# Design review: an antibody Fv against Helicobacter pylori triose-phosphate isomerase

The target is Helicobacter pylori triose-phosphate isomerase, whose residues carry no prefix: LKIHTLLIGHSERRVLLKESPSFLKEKFDFFKDKNFKIVYCIGEELITREKGFKAVKEFLSEQLETIDLNYSNLIVAYEPIWAIGTKKSASLEDIYLTHGFLKQILNQKTPLLYGGSVNAQNAKEILGIDSVDGLLIGSASWELENFKTIISFL

The starting Fv, numbered sequentially along its heavy (H:) and light (L:) chains: VH: QVHLVQSGAEVKEPGSSVTVSCKASGGNFDESPFSWVRQAPGQGLEWMGGINLPLDTATSAQRFQGRVTFTADESTTTVYMDLSSLRSDDTAVYYCARKEYPLGGYSDSGSGNGLESWGQGTLVTVSS VL: EIVMTQSPATLSLSSGERATLSCRASRSVSKSLAWYQQKPGQAPRLLIYDASKLATGFSARFAGSGSGTEFTLTISSLQSEDSAIYYCQQYVISQPLTFGQGTKVEIK

The predicted pose of the binder on its target:
């Protein structure tokens, strides 16, 4: 398989490596010109979620404005930062609402993945949500079958 | 605490239309979905559909598609159900109901709550 | 659409007895199940959510249990104010909401 796939905008790079929106745009445009499959990661911090869903929508919309949403090899991954490594799980309703909103912005053909806290128990329920096209699995200790299935759908 | 107040009872002719309003007070109006549920005399509860205000989308149960419309007015915190082409078997009490969302959306179950708030009901009688 | 089936249709018991109401889903709803209490002339009231969590304002005499396709509502010591119709309802994400047909609980 000769697919060149790259993650851009992952939370560690935004927070720990302080990659700015302008840097992310340059990185995106460079790899777009090389026809890479790009997984563009977005996600809000807990303080934004606590301000309400309107604030979440505005924040995620701004993150999406950084890149060309019409790129045919674009995949978007939603990864709420507050649901990573905190033992706090995003509810199915939060995922449903947030993915539902993102589907209103994204091209109909752009896959939208959930990349928050996912385990073998909840993976099936999350994939049952119509607006979730797949899962982005990091180095989580998931069942190998679940990880293999997600790769096959991508 | 959320309080839902519906418009008053109506008597309608077959073939006409009805609009039932549901005014919400308390809570964040545009942060919760609303459902409409009806109950014919002596019968059980039937979900008709509703409006998901967070997403600004509406969904109708299949048996009502083409006849029912759900709308909202944020300025008056009111949701509406319009049912057209009324028949005698549309005689029922129509309820609005609302699901409450906790801030932050954390849940052990991951599925949220049921319909926590209900309006008082609106009797719509369709004469034969 | 997920069909919810309740049994029995009517449950007539004496005050102080244990009432057991059953609800079956045509396919798994996991724990996305609620119970409602409805008295004559009133709107339904949310009684149980998440299959087993008691809503505010109800006595601990009410208990819900189950997961998947089989669910039970128990009233441990039936009181006169518990006479009502009880409905189960699934609320699986992205599915039309559906209710069971109801179980009427009566005091002899």
């Amino acid at each position: 398989l000769k697919i060149h796939t790259l993650l851009i905008g992952h939370s560690e790079r935004r927070v720990l490596l302080k990659e700015s929106p302008s840097f992310l745009k340059e990185k995106f445009d460079f790899f777009k010109d090389k026809n890479f499959k790009i997984v563009y990661c977005i996600g809000e911090e807990l303080i934004t979620r606590e301000k309400g869903f309107k604030a979440v929508k505005e924040f995620l919309s701004e993150q999406l404005e950084t890149i060309d949403l019409n790129y045919s090899n674009l995949i978007v991954a939603y990864e709420p930062i507050w649901a990573i490594g905190t033992k706090k799980s995003a509810s199915l309703e939060d995922i449903y609402l947030t993915h539902g909103f993102l589907k209103q912005i994204l091209n109909q053909k752009t896959p939208l993945l959930y990349g928050g806290s996912v385990n073998a128990q909840n993976a099936k329920e999350i994939l049952g949500i119509d607006s979730v096209d797949g899962l982005l699995i990091g180095s989580a200790s998931w069942e190998l079958e679940n990880f293999k299935t997600i790769i096959s759908f991508l | 605490q959320v309080h839902l107040v519906q418009s008053g009872a109506e008597v309608k002719e077959p073939g006409s239309s009805v609009t039932v309003s549901c005014k919400a007070s308390g809570g964040n109006f545009d942060e919760s979905p609303f459902s409409w549920v009806r109950q014919a005399p002596g019968q059980g509860l039937e979900w008709m559909g509703g409006i998901n205000l967070p997403l600004d989308t509406a969904t109708s149960a299949q048996r009502f598609q083409g006849r029912v419309t759900f709308t909202a007015d944020e300025s008056t915190t009111t949701v509406y159900m319009d049912l057209s082409s009324l028949r005698s078997d549309d005689t029922a009490v129509y309820y609005c109901a609302r699901k409450e969302y906790p801030l932050g959306g954390y849940s052990d179950s991951g599925s949220g709550n049921g319909l926590e708030s209900w309006g008082q009901g609106t009797l719509v009688t369709v004469s034969s | 659409e997920i069909v919810m089936t309740q049994s029995p249709a009517t449950l007539s018991l004496s005050s102080g007895e244990r009432a057991t109401l059953s609800c079956r889903a045509s396919r798994s709803v996991s724990k996305s199940l609620a119970w409602y209490q409805q008295k004559p002339g009133q709107a339904p009231r949310l009684l149980i959510y998440d299959a087993s969590k008691l809503a505010t304002g109800f006595s601990a005499r009410f208990a819900g249990s189950g997961s998947g396709t089989e669910f039970t509502l128990t009233i441990s010591s039936l009181q006169s104010e518990d006479s009502a119709i009880y409905y189960c309802q699934q609320y699986v994400i992205s599915q039309p909401l559906t209710f069971g047909q109801g179980t009427k609980v009566e005091i002899k």

All structures and binding outcomes here are predictions drawn from a modeled interface, not measurements.

## 1. H:Y106S

With H:Y106S in CDR-H3, the candidate is expected to bind about as well as the starting design. Tyrosine lies against target L46, W82 and K88, whereas serine makes no lasting contact, which suggests that this packing contributes little. The starting design remains the parent sequence.

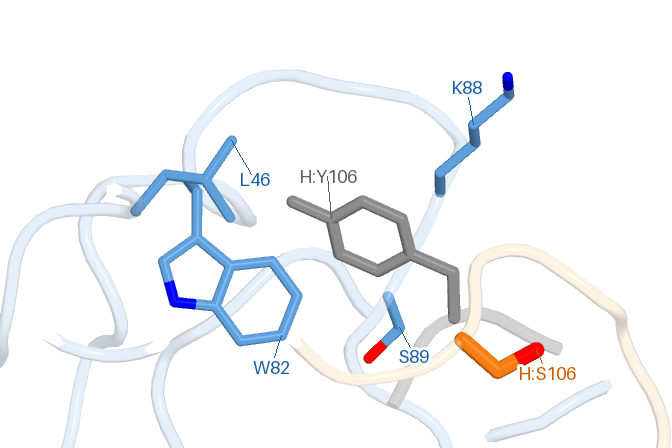
H:Y106S beside target L46, W82, K88 and S89, with the old side chain gray, the new one orange and target residues blue. Dashes in these pictures mark polar contacts in a single prediction; only those that persist from model to model count as bonds in the text.

## 2. H:G110T and H:S111A

The CDR-H3 edits H:G110T and H:S111A leave predicted binding essentially unchanged and are not kept. Glycine only grazes target L92, while threonine forms a backbone-to-backbone hydrogen bond with it. Position H:111 stays marginal, and the H:N113 backbone gains a hydrogen bond to target E93. These backbone bonds alone seem insufficient to help.

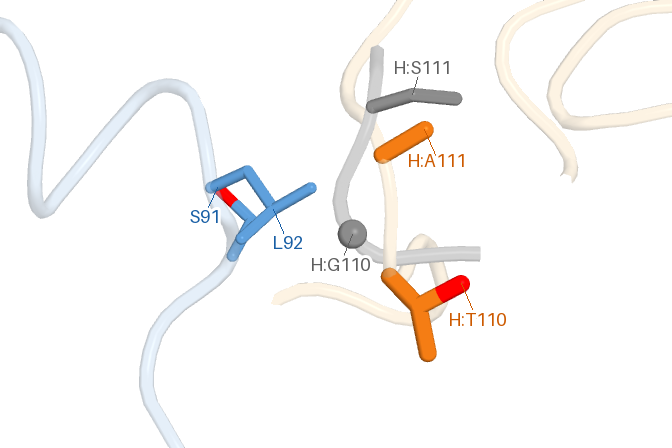
H:G110T and H:S111A near target S91 and L92.

## 3. H:Y101K and H:Y106F

Pairing H:Y101K with H:Y106F in CDR-H3 yields an expected match for the parent sequence, which stays. Position H:101 trades packing against target E93 and L97 for a salt bridge to D94. H:F106 keeps target W82 and K88 but exchanges L46 for T86. Elsewhere, H:D108 forms a salt bridge with target K88, and L:I93 reaches L92. The new charge pairs may merely offset lost packing.

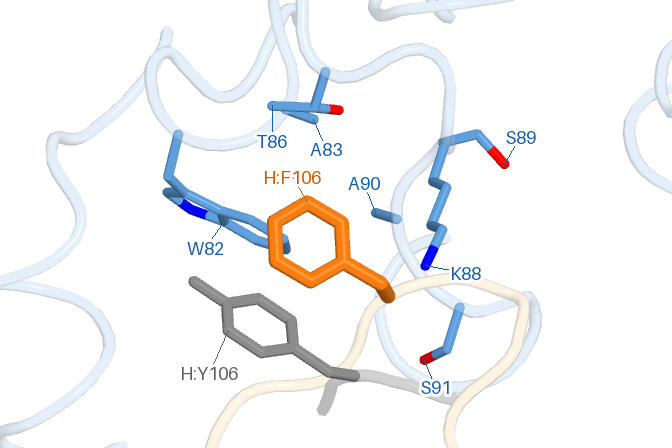
H:Y106F with target residues including W82, T86 and K88.

## 4. H:G110Y and H:S111Y

A candidate carrying H:G110Y and H:S111Y in CDR-H3 is expected to be a stronger binder. Where the small residues hardly reach the target, both tyrosines now rest against its L92, as does L:I93. H:Y110 also makes a backbone-to-backbone hydrogen bond with L92, and H:Y111 hydrogen-bonds to target E125.

Candidate 2 makes the same backbone bond without benefit, so covering the hydrophobic leucine with large rings is a likelier explanation, perhaps aided by the E125 bond. Both edits enter the parent sequence.

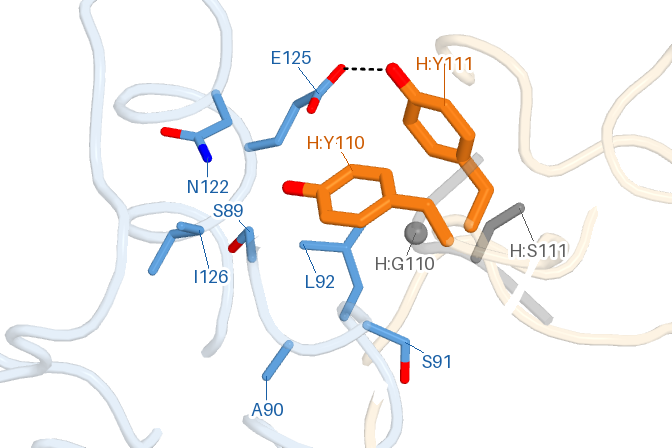
H:G110Y and H:S111Y with target residues including A90, S91, L92 and E125.

## 5. H:L55Y and H:Y110V

Combining H:L55Y in CDR-H2 with H:Y110V in CDR-H3 is expected to give a far weaker binder. In the parent sequence, H:L55 nestles against target L97, G100 and F101, with its backbone hydrogen-bonded to Q104, while H:Y110 covers L92. The candidate cannot be placed reliably on the target, so its contacts are unknown. Tyrosine may be too bulky for the leucine's site, but losing the H:110 ring could also matter. Both edits are dropped.

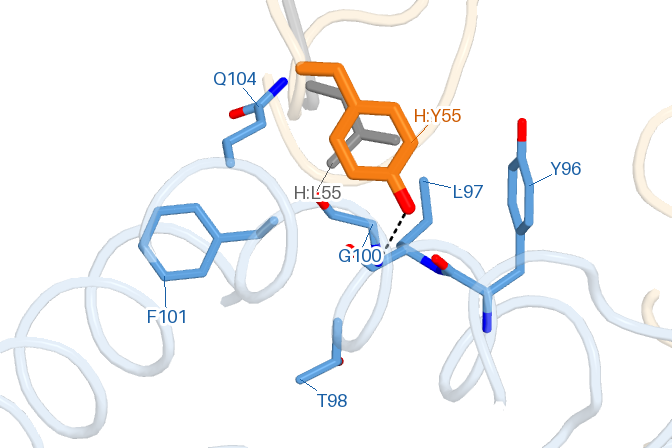
H:L55Y with target residues including L97, G100, F101 and Q104.

## 6. H:Y106F and H:Y110M

H:Y106F and H:Y110M, both in CDR-H3, make for a predicted weaker binder and are set aside. Phenylalanine preserves the packing against target L46, W82 and K88. Methionine retains the packing and backbone bond at target L92 and adds N122, but H:Y111 loses its hydrogen bond to E125. Since H:106 tolerates change in candidates 1 and 3, suspicion falls on the flexible methionine as a poor substitute for a ring.

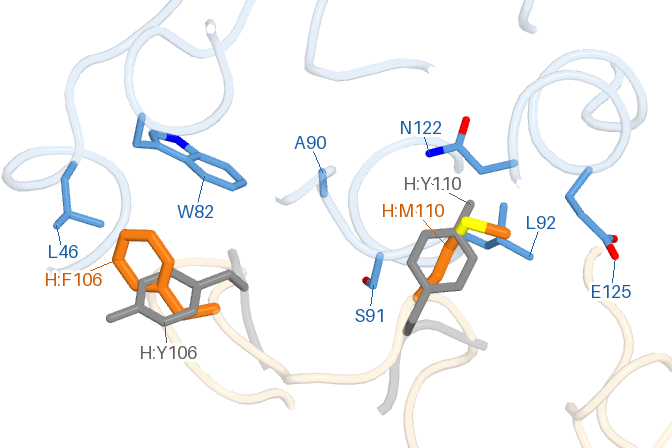
H:Y110M and H:Y106F with target residues including L46, W82, L92, N122 and E125.

## 7. H:Y110Q and H:Y111I

With H:Y110Q and H:Y111I in CDR-H3, the Fv is expected to be a weaker binder. Neither new residue holds a stable contact, so the pair's hold on target L92 and bond to E125 disappear. Isoleucine's hydrophobicity apparently cannot sustain this patch with glutamine beside it. The parent sequence keeps its tyrosines.

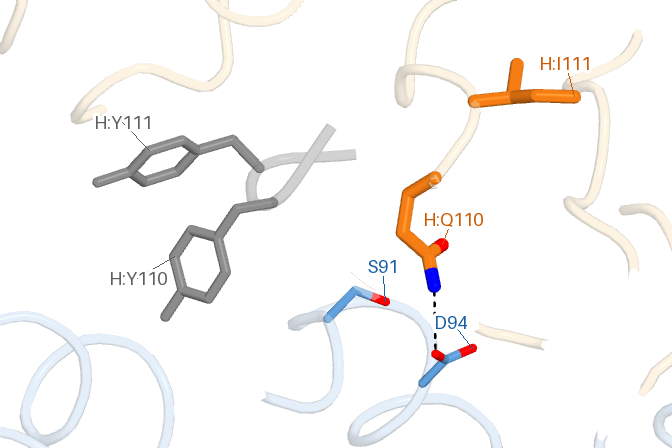
H:Y110Q and H:Y111I near target S91 and D94, with the old binder superimposed on the new pose.

## 8. H:N52D and L:S94D

H:N52D in CDR-H2 and L:S94D in CDR-L3 together give a predicted stronger binder. Both original residues only skim the target. H:D52 now hydrogen-bonds to target Y96, a role suited to a carboxylate, while L:D94 lies against Y96 and D130 and bonds to the D130 backbone. H:P102 gains packing with target E93, whereas H:E31 loses packing with G52 and F53, and H:Y106 with L46.

The new bonds and fit may outweigh repulsion between L:D94 and target D130, although neither edit can be credited alone. Both join the parent sequence.

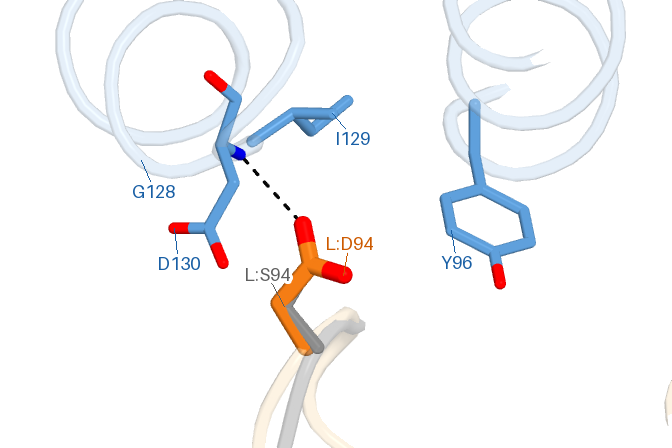
L:S94D beside target Y96, G128, I129 and D130.

## 9. H:P102R and H:Y111S

After H:P102R and H:Y111S in CDR-H3, expected binding is level with the parent sequence, which is retained. Arginine gives up proline's packing with target E93, and serine gives up the L92 packing and E125 bond. H:Y110 also loses target A90, while the H:G104 backbone gains a hydrogen bond to target D94. Either that bond compensates, or H:Y111 matters less than its contacts suggest.

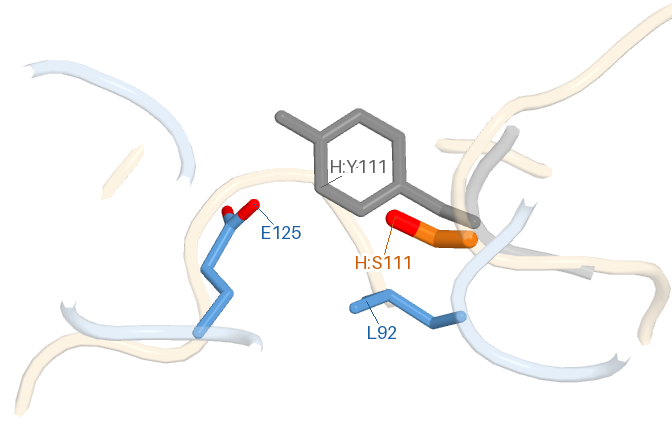
H:Y111S beside target L92 and E125.

## 10. H:G105F

The single CDR-H3 edit H:G105F makes no appreciable difference to predicted binding and is not adopted. Glycine brushes target L46, R49, W82 and K88. Phenylalanine settles against L46 and K88 and bonds to K88 through its backbone, while H:Y106 gains a hydrogen bond to target E50. As in candidate 1, contact with this patch appears to count for little.

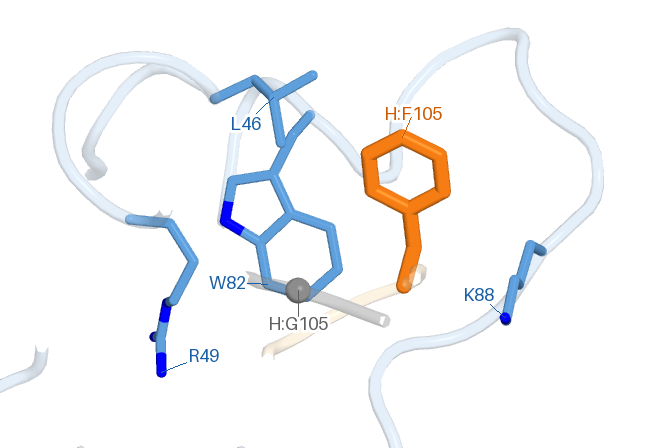
H:G105F beside target L46, R49, W82 and K88.

## 11. H:P102Y and L:D94K

This candidate combines H:P102Y in CDR-H3 with L:D94K in CDR-L3 and is expected to be a weaker binder. Lysine replaces the like-charge pairing at target D130 with a salt bridge, but the bond to that residue's backbone goes, and L:I93 loses target I129. H:Y102 leaves target E93, although H:L103 takes up that packing and H:E31 regains G52 and F53.

Fit along the target's I129–D130 loop may matter more than charge, or removing proline may loosen CDR-H3. Neither edit is kept.

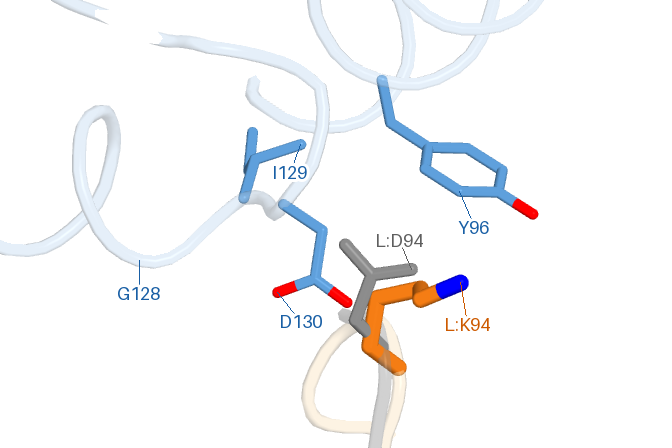
L:D94K beside target Y96, G128, I129 and D130.

## 12. H:L55I and H:E100S

From H:L55I in CDR-H2 and H:E100S in CDR-H3, a weaker binder is expected, so the parent sequence stands. Isoleucine keeps all of leucine's partners, and serine loses only a glancing touch on target E93. H:P102 also leaves E93, while H:D52, H:Y106 and H:Y110 gain contacts with target Y96, R49 and E125, respectively. These contacts do not explain the decline, though altered branching at H:55 could contribute.

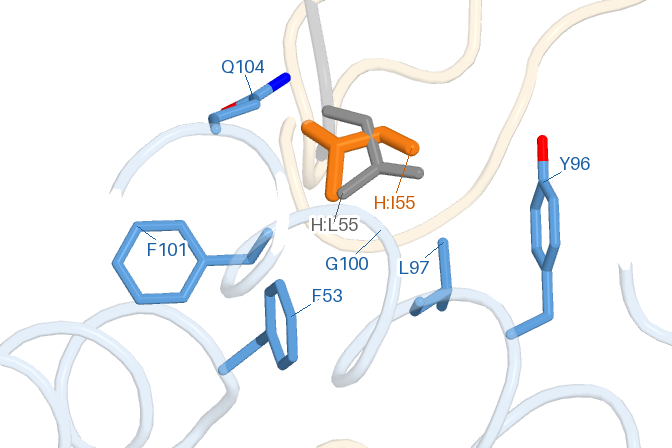
H:L55I with target residues including Y96, L97, G100, F101 and Q104.

## 13. H:L55Y and H:Y110A

H:L55Y in CDR-H2, now with H:Y110A in CDR-H3, is predicted to produce a far weaker binder, and both edits are discarded. No trustworthy pose shows what replaces leucine's fit around target G100 or tyrosine's packing along A90, S91 and L92. Candidate 5 shares H:L55Y, which suggests crowding, but both candidates also remove H:Y110, so the causes remain entangled.

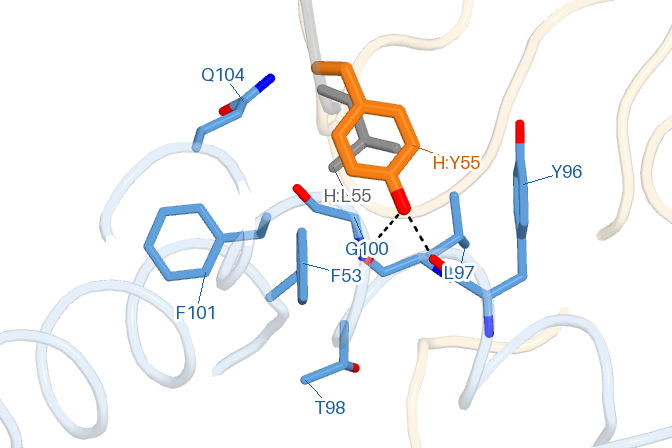
H:L55Y with target residues including F53, Y96, L97, G100 and F101.

## 14. H:P33A

With H:P33A alone in CDR-H1, the candidate is expected to be a stronger binder and becomes the parent sequence. Neither proline nor alanine holds a contact with the target. Nearby H:E31 regains packing against target F53, while H:P102 loses E93. The effect is presumably indirect: releasing proline's backbone constraint may let CDR-H1 settle more favorably.

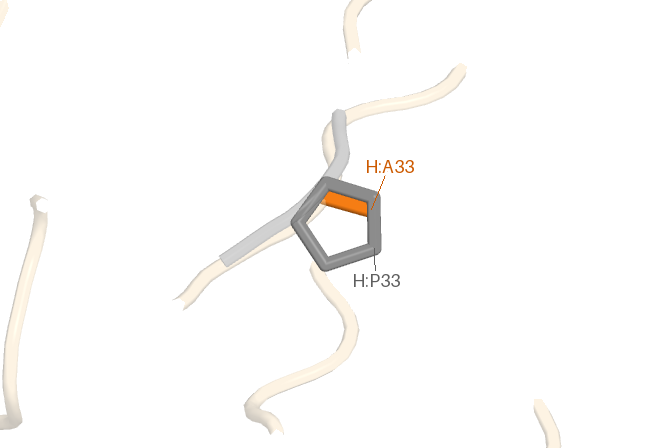
H:P33A, with no target residue near enough to draw.

## The resulting design and what the predictions favor

Candidate 14 is the best overall, carrying H:P33A, H:N52D, H:G110Y, H:S111Y and L:S94D. It is expected to be a far stronger binder than the starting design, and its interface is modeled with confidence.

Its sequence: VH: QVHLVQSGAEVKEPGSSVTVSCKASGGNFDESAFSWVRQAPGQGLEWMGGIDLPLDTATSAQRFQGRVTFTADESTTTVYMDLSSLRSDDTAVYYCARKEYPLGGYSDSYYGNGLESWGQGTLVTVSS VL: EIVMTQSPATLSLSSGERATLSCRASRSVSKSLAWYQQKPGQAPRLLIYDASKLATGFSARFAGSGSGTEFTLTISSLQSEDSAIYYCQQYVIDQPLTFGQGTKVEIK

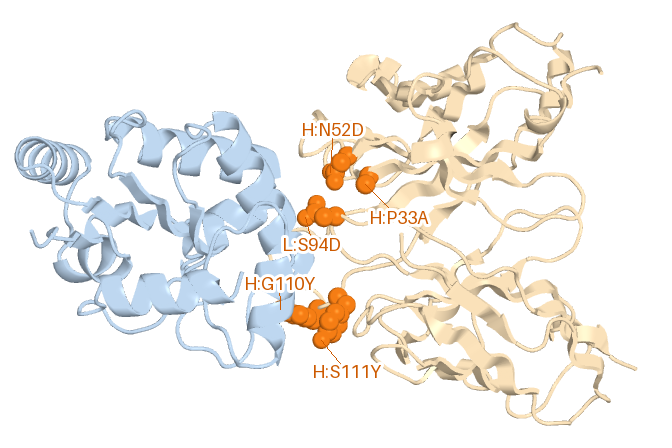
The whole final complex, with the target pale blue, the binder pale orange and side chains that differ from the start as orange spheres.

The predictions favor close packing along the target helix from L92 to Q104. Leucine at H:55 covers Y96, L97, G100 and F101, supported by H:P54 and H:Y101 at L97. Large aromatic side chains suit L92, with firmer support for tyrosine at H:110 than at H:111. Hydrophobic L:I93 spans this helix and target I129.

Polar contacts surround that core. The aspartates H:D52 and L:D94, favored as a pair, bond to target Y96 and the D130 backbone. H:K99 pairs with target E93, L:S30 bonds to E125 and H:E31 engages F53, although these three positions are never varied. Alanine is preferred to proline at H:33.

The predictions argue against replacing H:L55 or H:Y110, or combining H:P102Y with L:D94K, though all of these cautions come from paired edits. They show no gain from extra contact around target L46, W82 and K88, and no consistent reward for added salt bridges.